# A helical minibinder against a tick lipocalin

What is being bound, and by what? The target is a lipocalin from the tick *Rhipicephalus zambeziensis*, and the sequence shown may be only one domain of it. The binder is an 82-residue helical minibinder.

Target sequence: MQDFTEMLDTGEQIYVTKRTYNEERVECVYWEKLALNKTDYDFYKWYRKQPRPREWTKQGPQKKKEHLHAKLCRIEGWPVMKIRHSYEKETRAISHRLVFWSWREKCGVLQRPDGNCNQHVWKSNIGKTSLCDRVFWHFCGVITYPVFKKSCIST

Starting design: LRKLFEEFLKLLYEFKRKKIKEGEDPEEVKAFVEAIVDIVLNALDKNSENGEKVLEKAIEMVEEATKNNLSMKELYLEFKKL

How does the starting design sit? Its first two helices make the contacts. On helix 1, Phe5 packs on the target's His138 and Phe139, while Arg2 hydrogen-bonds to the backbone of that same Phe139. Glu6 pairs with the target's Arg97, and Lys10 lies on its Trp78. On helix 2, Val37 packs on the target's Phe100, and Leu41 and Leu44 reach its His138. Charged pairs surround these: Lys16 with the target's Asp3, Lys30 with its Glu6, Glu34 with its Arg104, and both Asp38 and Asp45 with its Arg134.

Every structure and outcome here is computed: a model's score for the predicted interface sets each verdict, and nothing has been measured in an assay. Each mutant is compared with the parent, the best design so far.

## 1. What does Lys10Phe + Asp45Glu do, with one change on each contacting helix?

The pair is predicted to be helpful, and this mutant becomes the parent. Lys10 hydrogen-bonds to the backbone of the target's Glu76 and packs on its Trp78; Phe10 gives up the hydrogen bond and packs on Gly77 and Trp78. Glu45 keeps the salt bridge to the target's Arg134 but not the hydrogen bond to His138. An aromatic side chain probably suits Trp78 well, though the two substitutions are not separated.

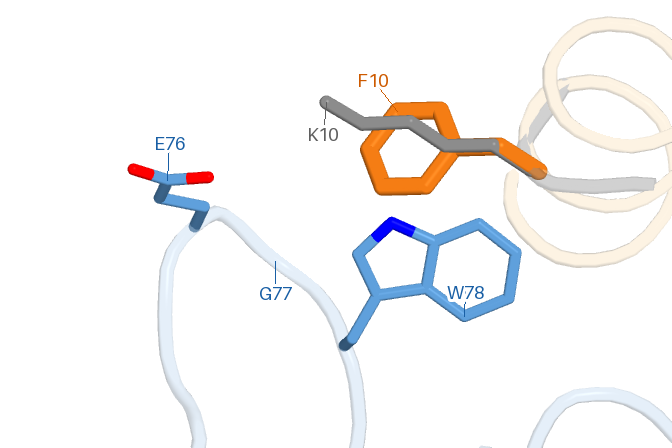
Lys10Phe beside the target's Glu76, Gly77 and Trp78, with the old side chain gray, the new one orange and the target blue. Only one of the repeated predictions is pictured each time, with dashes for its possible hydrogen bonds; some don't hold up in repeat predictions, and the text doesn't count them.

## 2. Can the parent take Phe5Gly + Arg17Lys on helix 1 and Leu41Arg on helix 2?

Predicted affinity decreases sharply, so the parent stays. Phe5 packs on the target's Val135, His138 and Phe139, and Leu41 on its Arg134 and His138; Arg17 touches Met1 and sits near the like-charged Arg74. None of the three replacements has a reliably predicted position. Arg41 would bring positive charge towards the target's Arg134, a likely part of the problem.

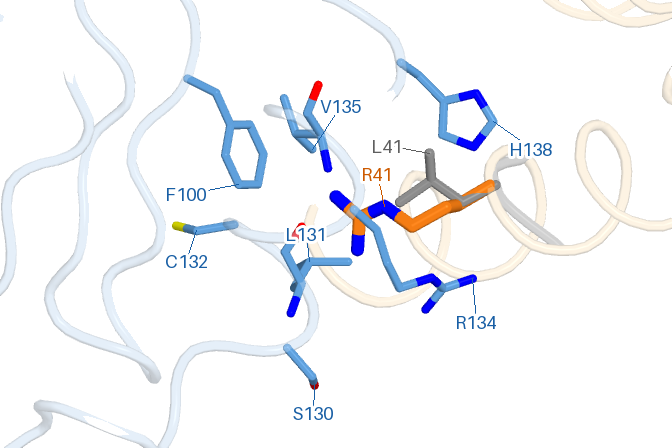
Leu41Arg, laid onto the earlier design's pose, near the target's Leu131, Arg134, Val135 and His138.

## 3. How does Glu6Trp + Tyr13Thr, all on helix 1, compare?

This mutant scores below the parent, which is kept. Glu6 packs on the target's Trp78 and Phe139 and forms a salt bridge with Arg97. Trp6 touches more, adding Val99 and Val135, but cannot make that salt bridge. Tyr13 packs on the target's Gln2 and Phe100, whereas Thr13 has no steady contact. The lost charge pairing at position 6 may outweigh the added packing.

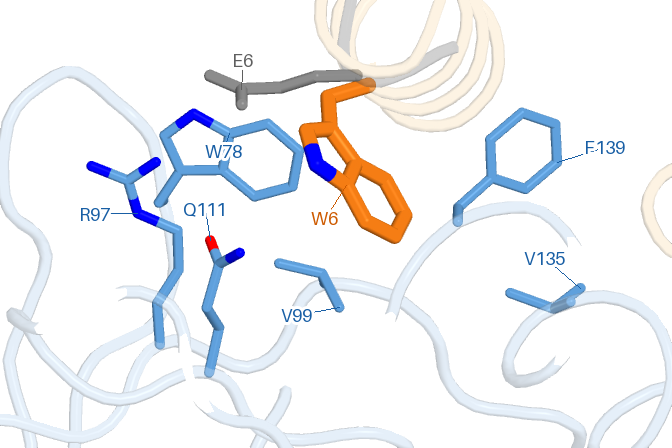
Glu6Trp near the target's Trp78, Arg97, Val99, Val135 and Phe139.

## 4. What if Arg2Ile on helix 1 is joined by Glu34Asn on helix 2?

The double substitution is predicted to be very harmful, and the parent is unchanged. Arg2 hydrogen-bonds to the backbone of the target's Phe139 and packs on it; Ile2 makes only slight contact there. Asn34 keeps the hydrogen bond to the target's Ser102 and the packing on Leu131, but loses the hydrogen bonds to the backbone of Trp103 and Arg104. Swapping two charged side chains for uncharged ones probably costs polar contacts at both sites.

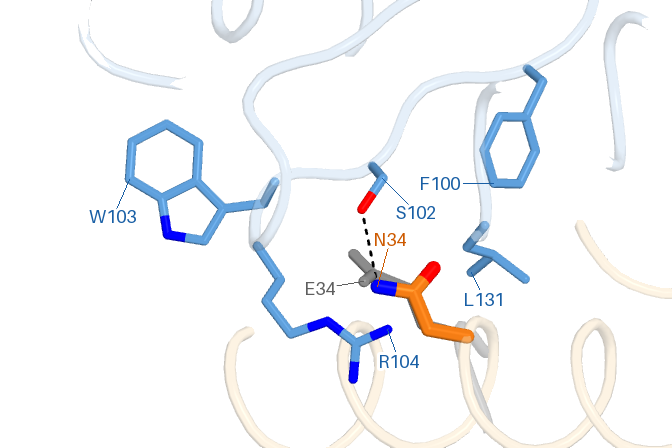
Glu34Asn near the target's Ser102, Trp103, Arg104 and Leu131.

## 5. Does Arg2Gln + Arg17Gln on helix 1, with Leu41Ile on helix 2, matter?

The trio is predicted to be harmless, leaving the parent in place. Gln2 still hydrogen-bonds to the backbone of the target's Phe139 and packs on it, as Arg2 does. Gln17 gives up the contact with Met1 and only grazes Asp3 and Arg74. Ile41 stays on the target's Arg134 and His138 and adds Val135. Gln2 is polar, like Arg2, which may be why that contact survives.

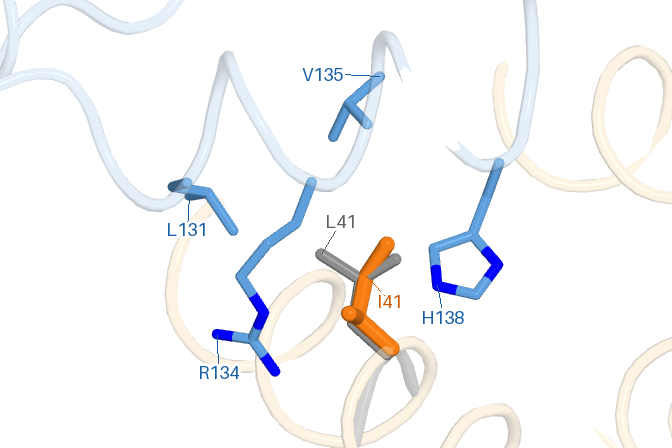
Leu41Ile near the target's Leu131, Arg134, Val135 and His138.

## 6. Where does Phe10Ile on helix 1, with Leu44Phe + Glu45Ser on helix 2, leave the design?

Predicted affinity is lower than the parent's, so the parent remains. Ile10 packs on the target's Trp78 but no longer on Gly77. Phe44 still packs on His138, as Leu44 does. Ser45 has no steady contact, so the salt bridge from Glu45 to the target's Arg134 is gone. Losing that charge is a plausible cost, but the three effects cannot be told apart.

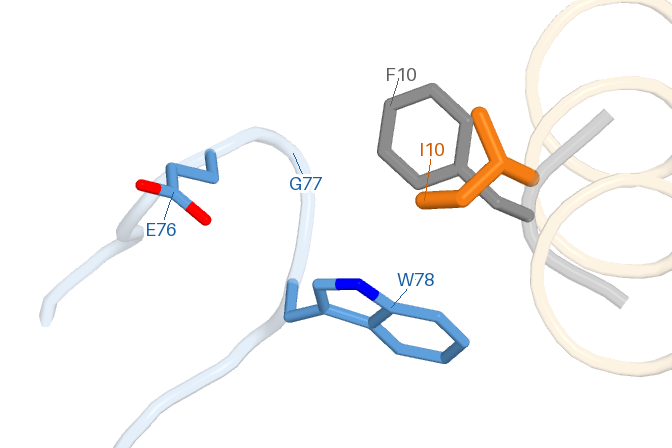
Phe10Ile near the target's Glu76, Gly77 and Trp78.

## 7. Is there an effect from Tyr13His on helix 1 and Glu27Met on helix 2?

No real change is expected: the mutant scores level with the parent, which stays. Tyr13 packs on the target's Gln2 and Phe100, and His13 has no steady contact. Meanwhile Met27 packs on the target's Trp103, which Glu27 hardly reaches. The greasy Met27 contact may offset what is lost at position 13.

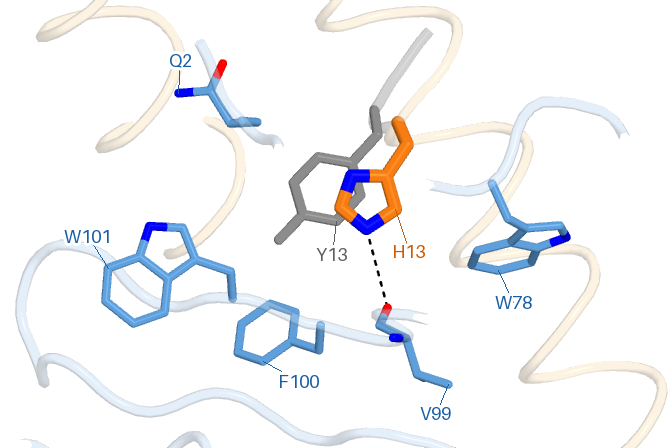
Tyr13His near the target's Gln2, Trp78, Val99, Phe100 and Trp101.

## 8. What follows from Arg2Lys on helix 1 with Val37Phe + Leu44Tyr on helix 2?

A large drop in predicted affinity follows, and the parent is retained. Lys2 packs on the target's Phe139 but loses the hydrogen bond to its backbone. Phe37 stays on Phe100 and Tyr44 on His138, just as Val37 and Leu44 do, while the unedited Leu41 loses its own contact with His138. These modest differences do not fully explain so large a fall.

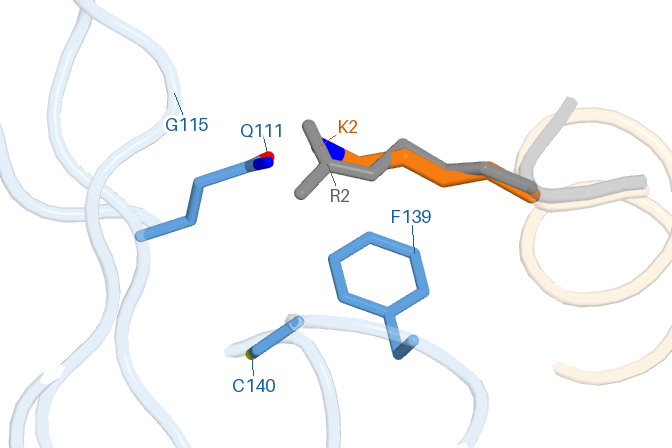
Arg2Lys near the target's Gln111, Gly115, Phe139 and Cys140.

## 9. And Glu6Asn + Tyr13Phe, both on helix 1?

This mutant is predicted to be harmful, so the parent carries on. Asn6 still packs on the target's Trp78 and Phe139 but lacks Glu6's salt bridge with Arg97. Phe13 stays on Phe100 and leaves Gln2. The missing negative charge at position 6 is a reasonable suspect, though Tyr13Phe is not ruled out.

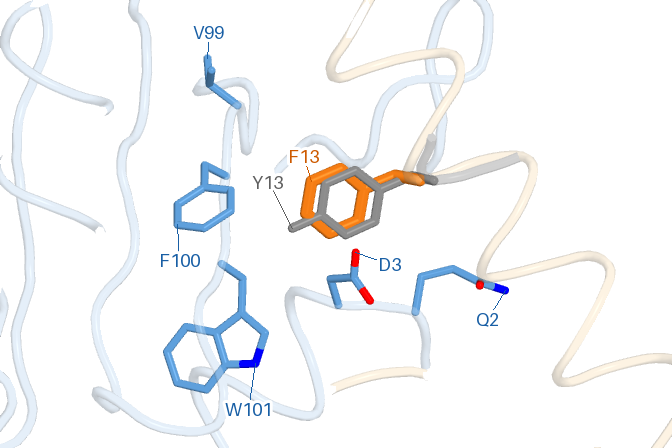
Tyr13Phe near the target's Gln2, Asp3, Val99, Phe100 and Trp101.

## 10. How does the parent respond to Leu9Val on helix 1 and Leu41Ile + Glu45Tyr on helix 2?

It scores far above this mutant and is kept. Val9 packs on the target's Trp78, where Leu9 makes only light contact with Trp78, Val99 and Phe100. Ile41 holds Arg134 and His138 and adds Val135. Tyr45 moves to the target's Trp137, abandoning the salt bridge between Glu45 and Arg134. Replacing an acid with an uncharged ring beside Arg134 may be costly.

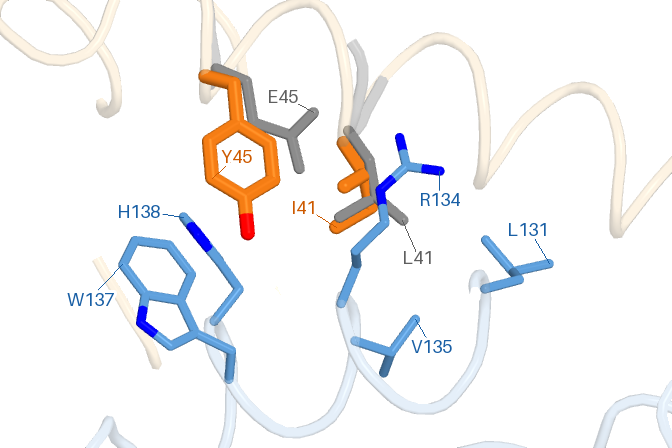
Leu41Ile and Glu45Tyr near the target's Leu131, Arg134, Val135, Trp137 and His138.

## 11. What do Lys30Ile + Val37Trp do within helix 2?

They are predicted to be strongly harmful together, and the parent stands. Lys30 packs on the target's Glu6 and Trp103 and forms a salt bridge with that Glu6; Ile30 keeps only the Trp103 contact. Trp37 packs on Phe100, Leu131 and Val135, where Val37 touches Phe100 alone. Elsewhere, the binder's Phe5, Glu6 and Glu34 each lose a contact. The larger Trp37 may disturb its surroundings, but Lys30Ile could equally contribute.

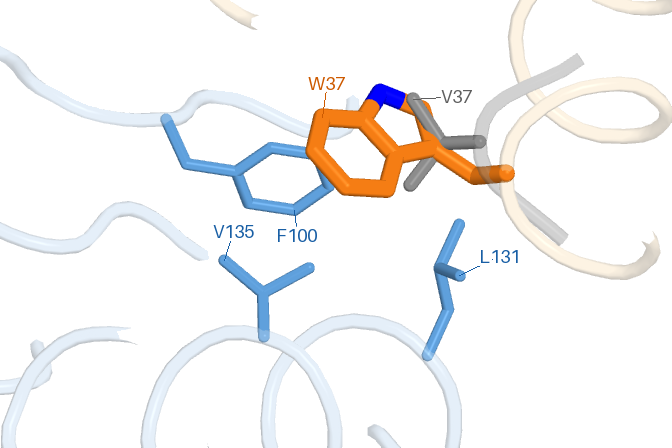
Val37Trp near the target's Phe100, Leu131 and Val135.

## 12. Could Phe10His on helix 1 and Glu34Lys on helix 2 work together?

Predicted affinity falls far below the parent's, so nothing is carried forward. Phe10 packs on the target's Gly77 and Trp78. Glu34 hydrogen-bonds to Ser102 and to the backbone of Trp103 and Arg104, and packs on Leu131. Neither new side chain has a dependable predicted position. Lys34 puts positive charge where the target offers Arg104, so repulsion is a likely contributor.

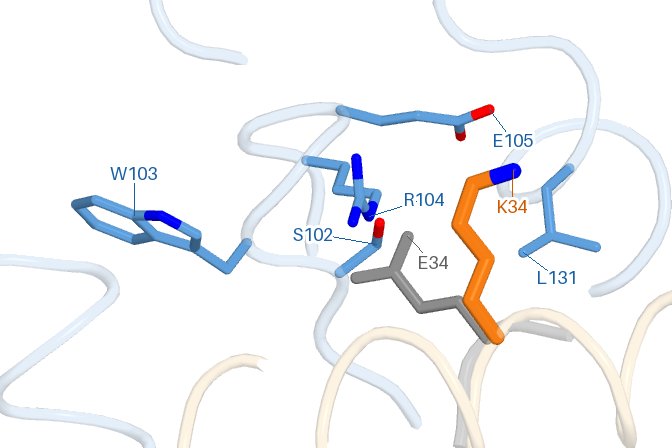
Glu34Lys near the target's Ser102, Trp103, Arg104, Glu105 and Leu131.

## 13. What about Tyr13Asn on helix 1 plus Glu34Asp on helix 2?

The combination is predicted to be harmless, and the parent does not change. Asn13 leaves the target's Gln2 and Phe100 and only grazes Asp3 and Arg74. Asp34 retains the hydrogen bonds to Ser102 and to the backbone of Trp103 and Arg104, losing just the packing on Arg104. Keeping an acid at position 34 probably preserves most of its role.

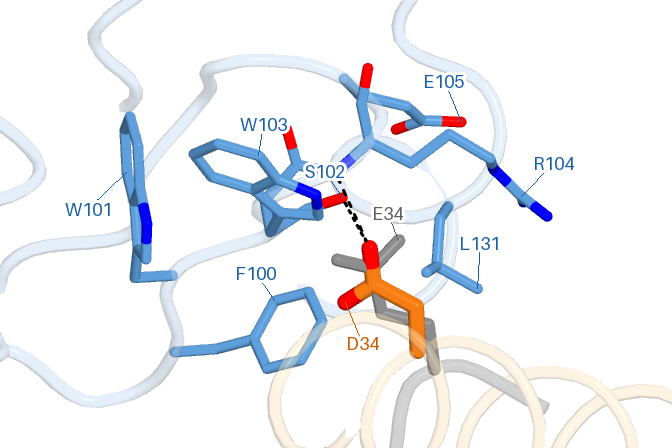
Glu34Asp near the target's Ser102, Trp103, Arg104 and Leu131.

## 14. Do Phe5Trp + Lys16Arg on helix 1 and Glu34Asp on helix 2 shift the score?

Hardly: predicted affinity is about the same, and the parent stays. Trp5 holds the target's His138 and Phe139 but leaves Val135. Arg16 gains a salt bridge with the target's Glu6, where Lys16 has no steady contact. Asp34 keeps its hydrogen bonds to Ser102 and the Arg104 backbone, but not to that of Trp103. Small gains and losses may simply balance.

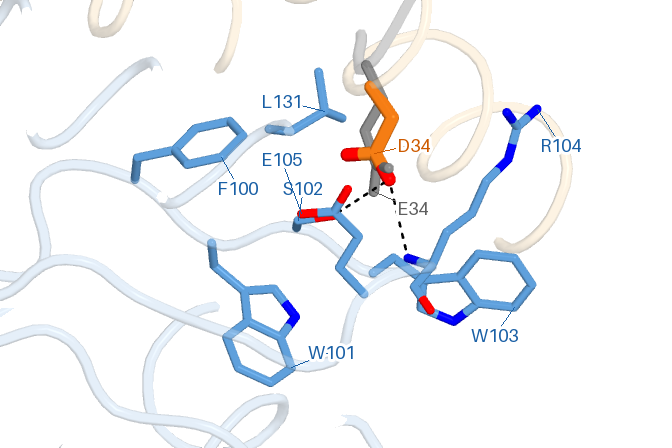
Glu34Asp near the target's Ser102, Trp103, Arg104 and Leu131.

## 15. What comes of Lys3Ala on helix 1, Val33His on helix 2 and Glu60Gln on helix 3?

This mutant is predicted to be helpful and becomes the new parent. Positions 3 and 60 have no steady target contact before or after. Val33 has none either, but His33 packs on the target's Phe100. That aromatic contact may account for some of the gain, although the trio is never split.

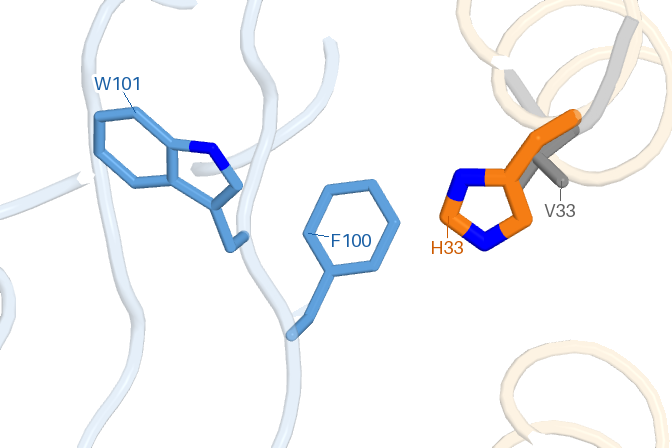
Val33His near the target's Phe100 and Trp101.

## 16. With His33 in the parent, how do Arg2Lys + Phe10Ile on helix 1 and Leu41Phe on helix 2 fare?

The mutant scores far below the parent, which is kept. Lys2 hydrogen-bonds to the backbone of the target's Phe139 and packs on it, more than Arg2 now manages. Ile10 holds Gly77 and Trp78, and Phe41 adds Leu131 and Val135 to Arg134 and His138. Unedited Phe5 loses Val135, and Glu45 its hydrogen bond to His138. The contacts mostly look intact, so the size of the drop goes unexplained.

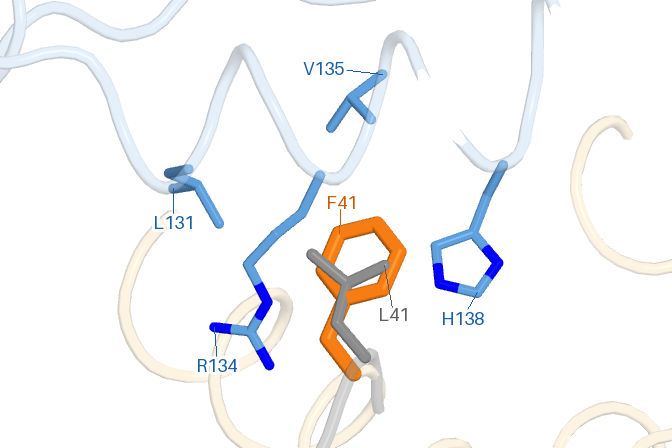
Leu41Phe near the target's Leu131, Arg134, Val135 and His138.

## 17. Does helix 1 accept Leu9Asn + Tyr13Phe + Ile20Val?

Predicted affinity decreases greatly, and the parent remains. Asn9, like Leu9, only brushes the target, near Val99, Phe100 and Val135. Tyr13 now packs on Asp3 and Pro79 and hydrogen-bonds to Arg74; Phe13 keeps the packing but cannot make that bond. Position 20 touches nothing either way. A polar Asn9 beside greasy target residues may fit poorly, but the contacts do not settle the cause.

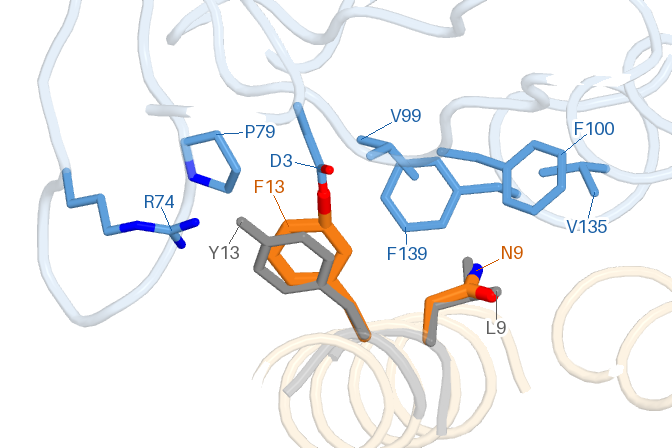
Tyr13Phe and Leu9Asn near the target's Asp3, Arg74, Pro79, Val99 and Phe100.

## 18. What do Ala35Asp + Asn42Asp add to helix 2?

Nothing clear: the pair is predicted to be harmless, and the parent is unchanged. Asp35 forms a salt bridge with the target's Arg104, where Ala35 has no steady contact. Asp42 replaces Asn42's hydrogen bond to Arg134 with a salt bridge. Both arginines already have acidic partners on the binder, so further negative charge may add little.

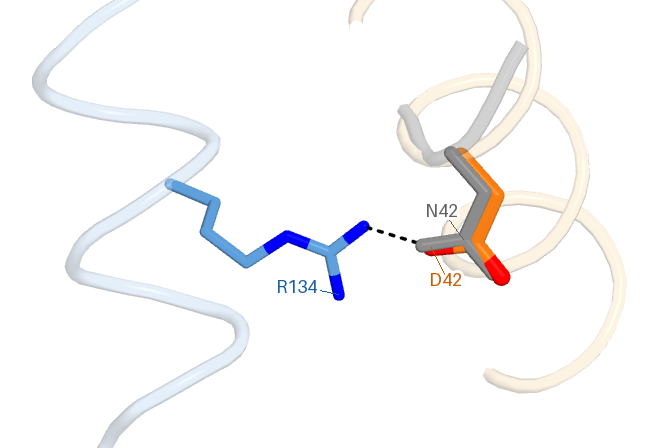
Asn42Asp near the target's Arg134.

## Which design finishes on top?

The mutant carrying Lys3Ala + Val33His + Glu60Gln on top of Lys10Phe + Asp45Glu is the overall best. It scores far above the starting design.

Final design: LRALFEEFLFLLYEFKRKKIKEGEDPEEVKAFHEAIVDIVLNALEKNSENGEKVLEKAIQMVEEATKNNLSMKELYLEFKKL

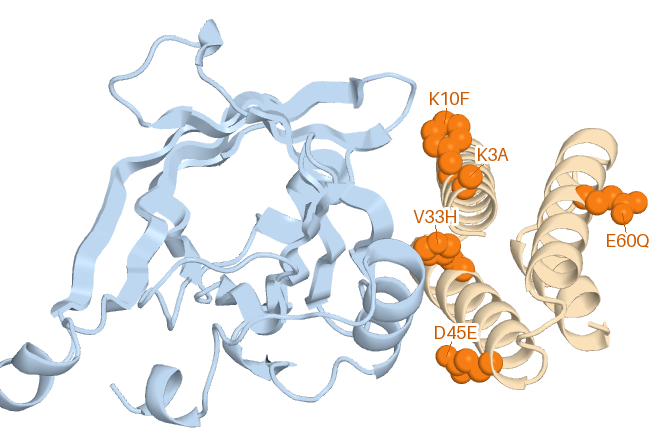
The whole final complex, with the target pale blue, the binder pale orange and the side chains that differ from the start as orange spheres.

## What does this target want from a binder?

Every mutant combines substitutions, so these lessons are what the predictions favor, not isolated effects.

Which greasy contacts matter? Helix 1 is favored with Phe10 on the target's Gly77 and Trp78; Ile and His there appear only in losing combinations. Position 5 seems to want a large aromatic, since Trp is tolerated in company while Gly occurs in a steep loss. On helix 2, His33 on Phe100 accompanies a gain. Val37 is best left modest in size, as both larger aromatics come with large drops. Leu41 should stay greasy; Ile has mixed results, and Arg and Phe appear only in poor mutants.

Where is charge useful? An acid at position 6 can pair with the target's Arg97, and both mutants lacking it score lower. Position 34 favors an acid near Arg104: Asp is tolerated twice, whereas Asn and Lys accompany large losses. Glu45 suits Arg134 better than Ser or Tyr appears to. Lys30 pairs with the target's Glu6, and its one replacement, Ile, comes with a steep fall.

What is flexible, and what should be avoided? Position 2 seems to need a polar side chain that reaches the backbone of Phe139; Gln is tolerated, while Lys has no clear verdict. Position 13 accepts His or Asn in harmless pairs, so its role stays open. The main things to avoid are positive charge facing Arg104 or Arg134, loss of the acids that pair with the target's arginines, and the assumption that more contact means higher predicted affinity.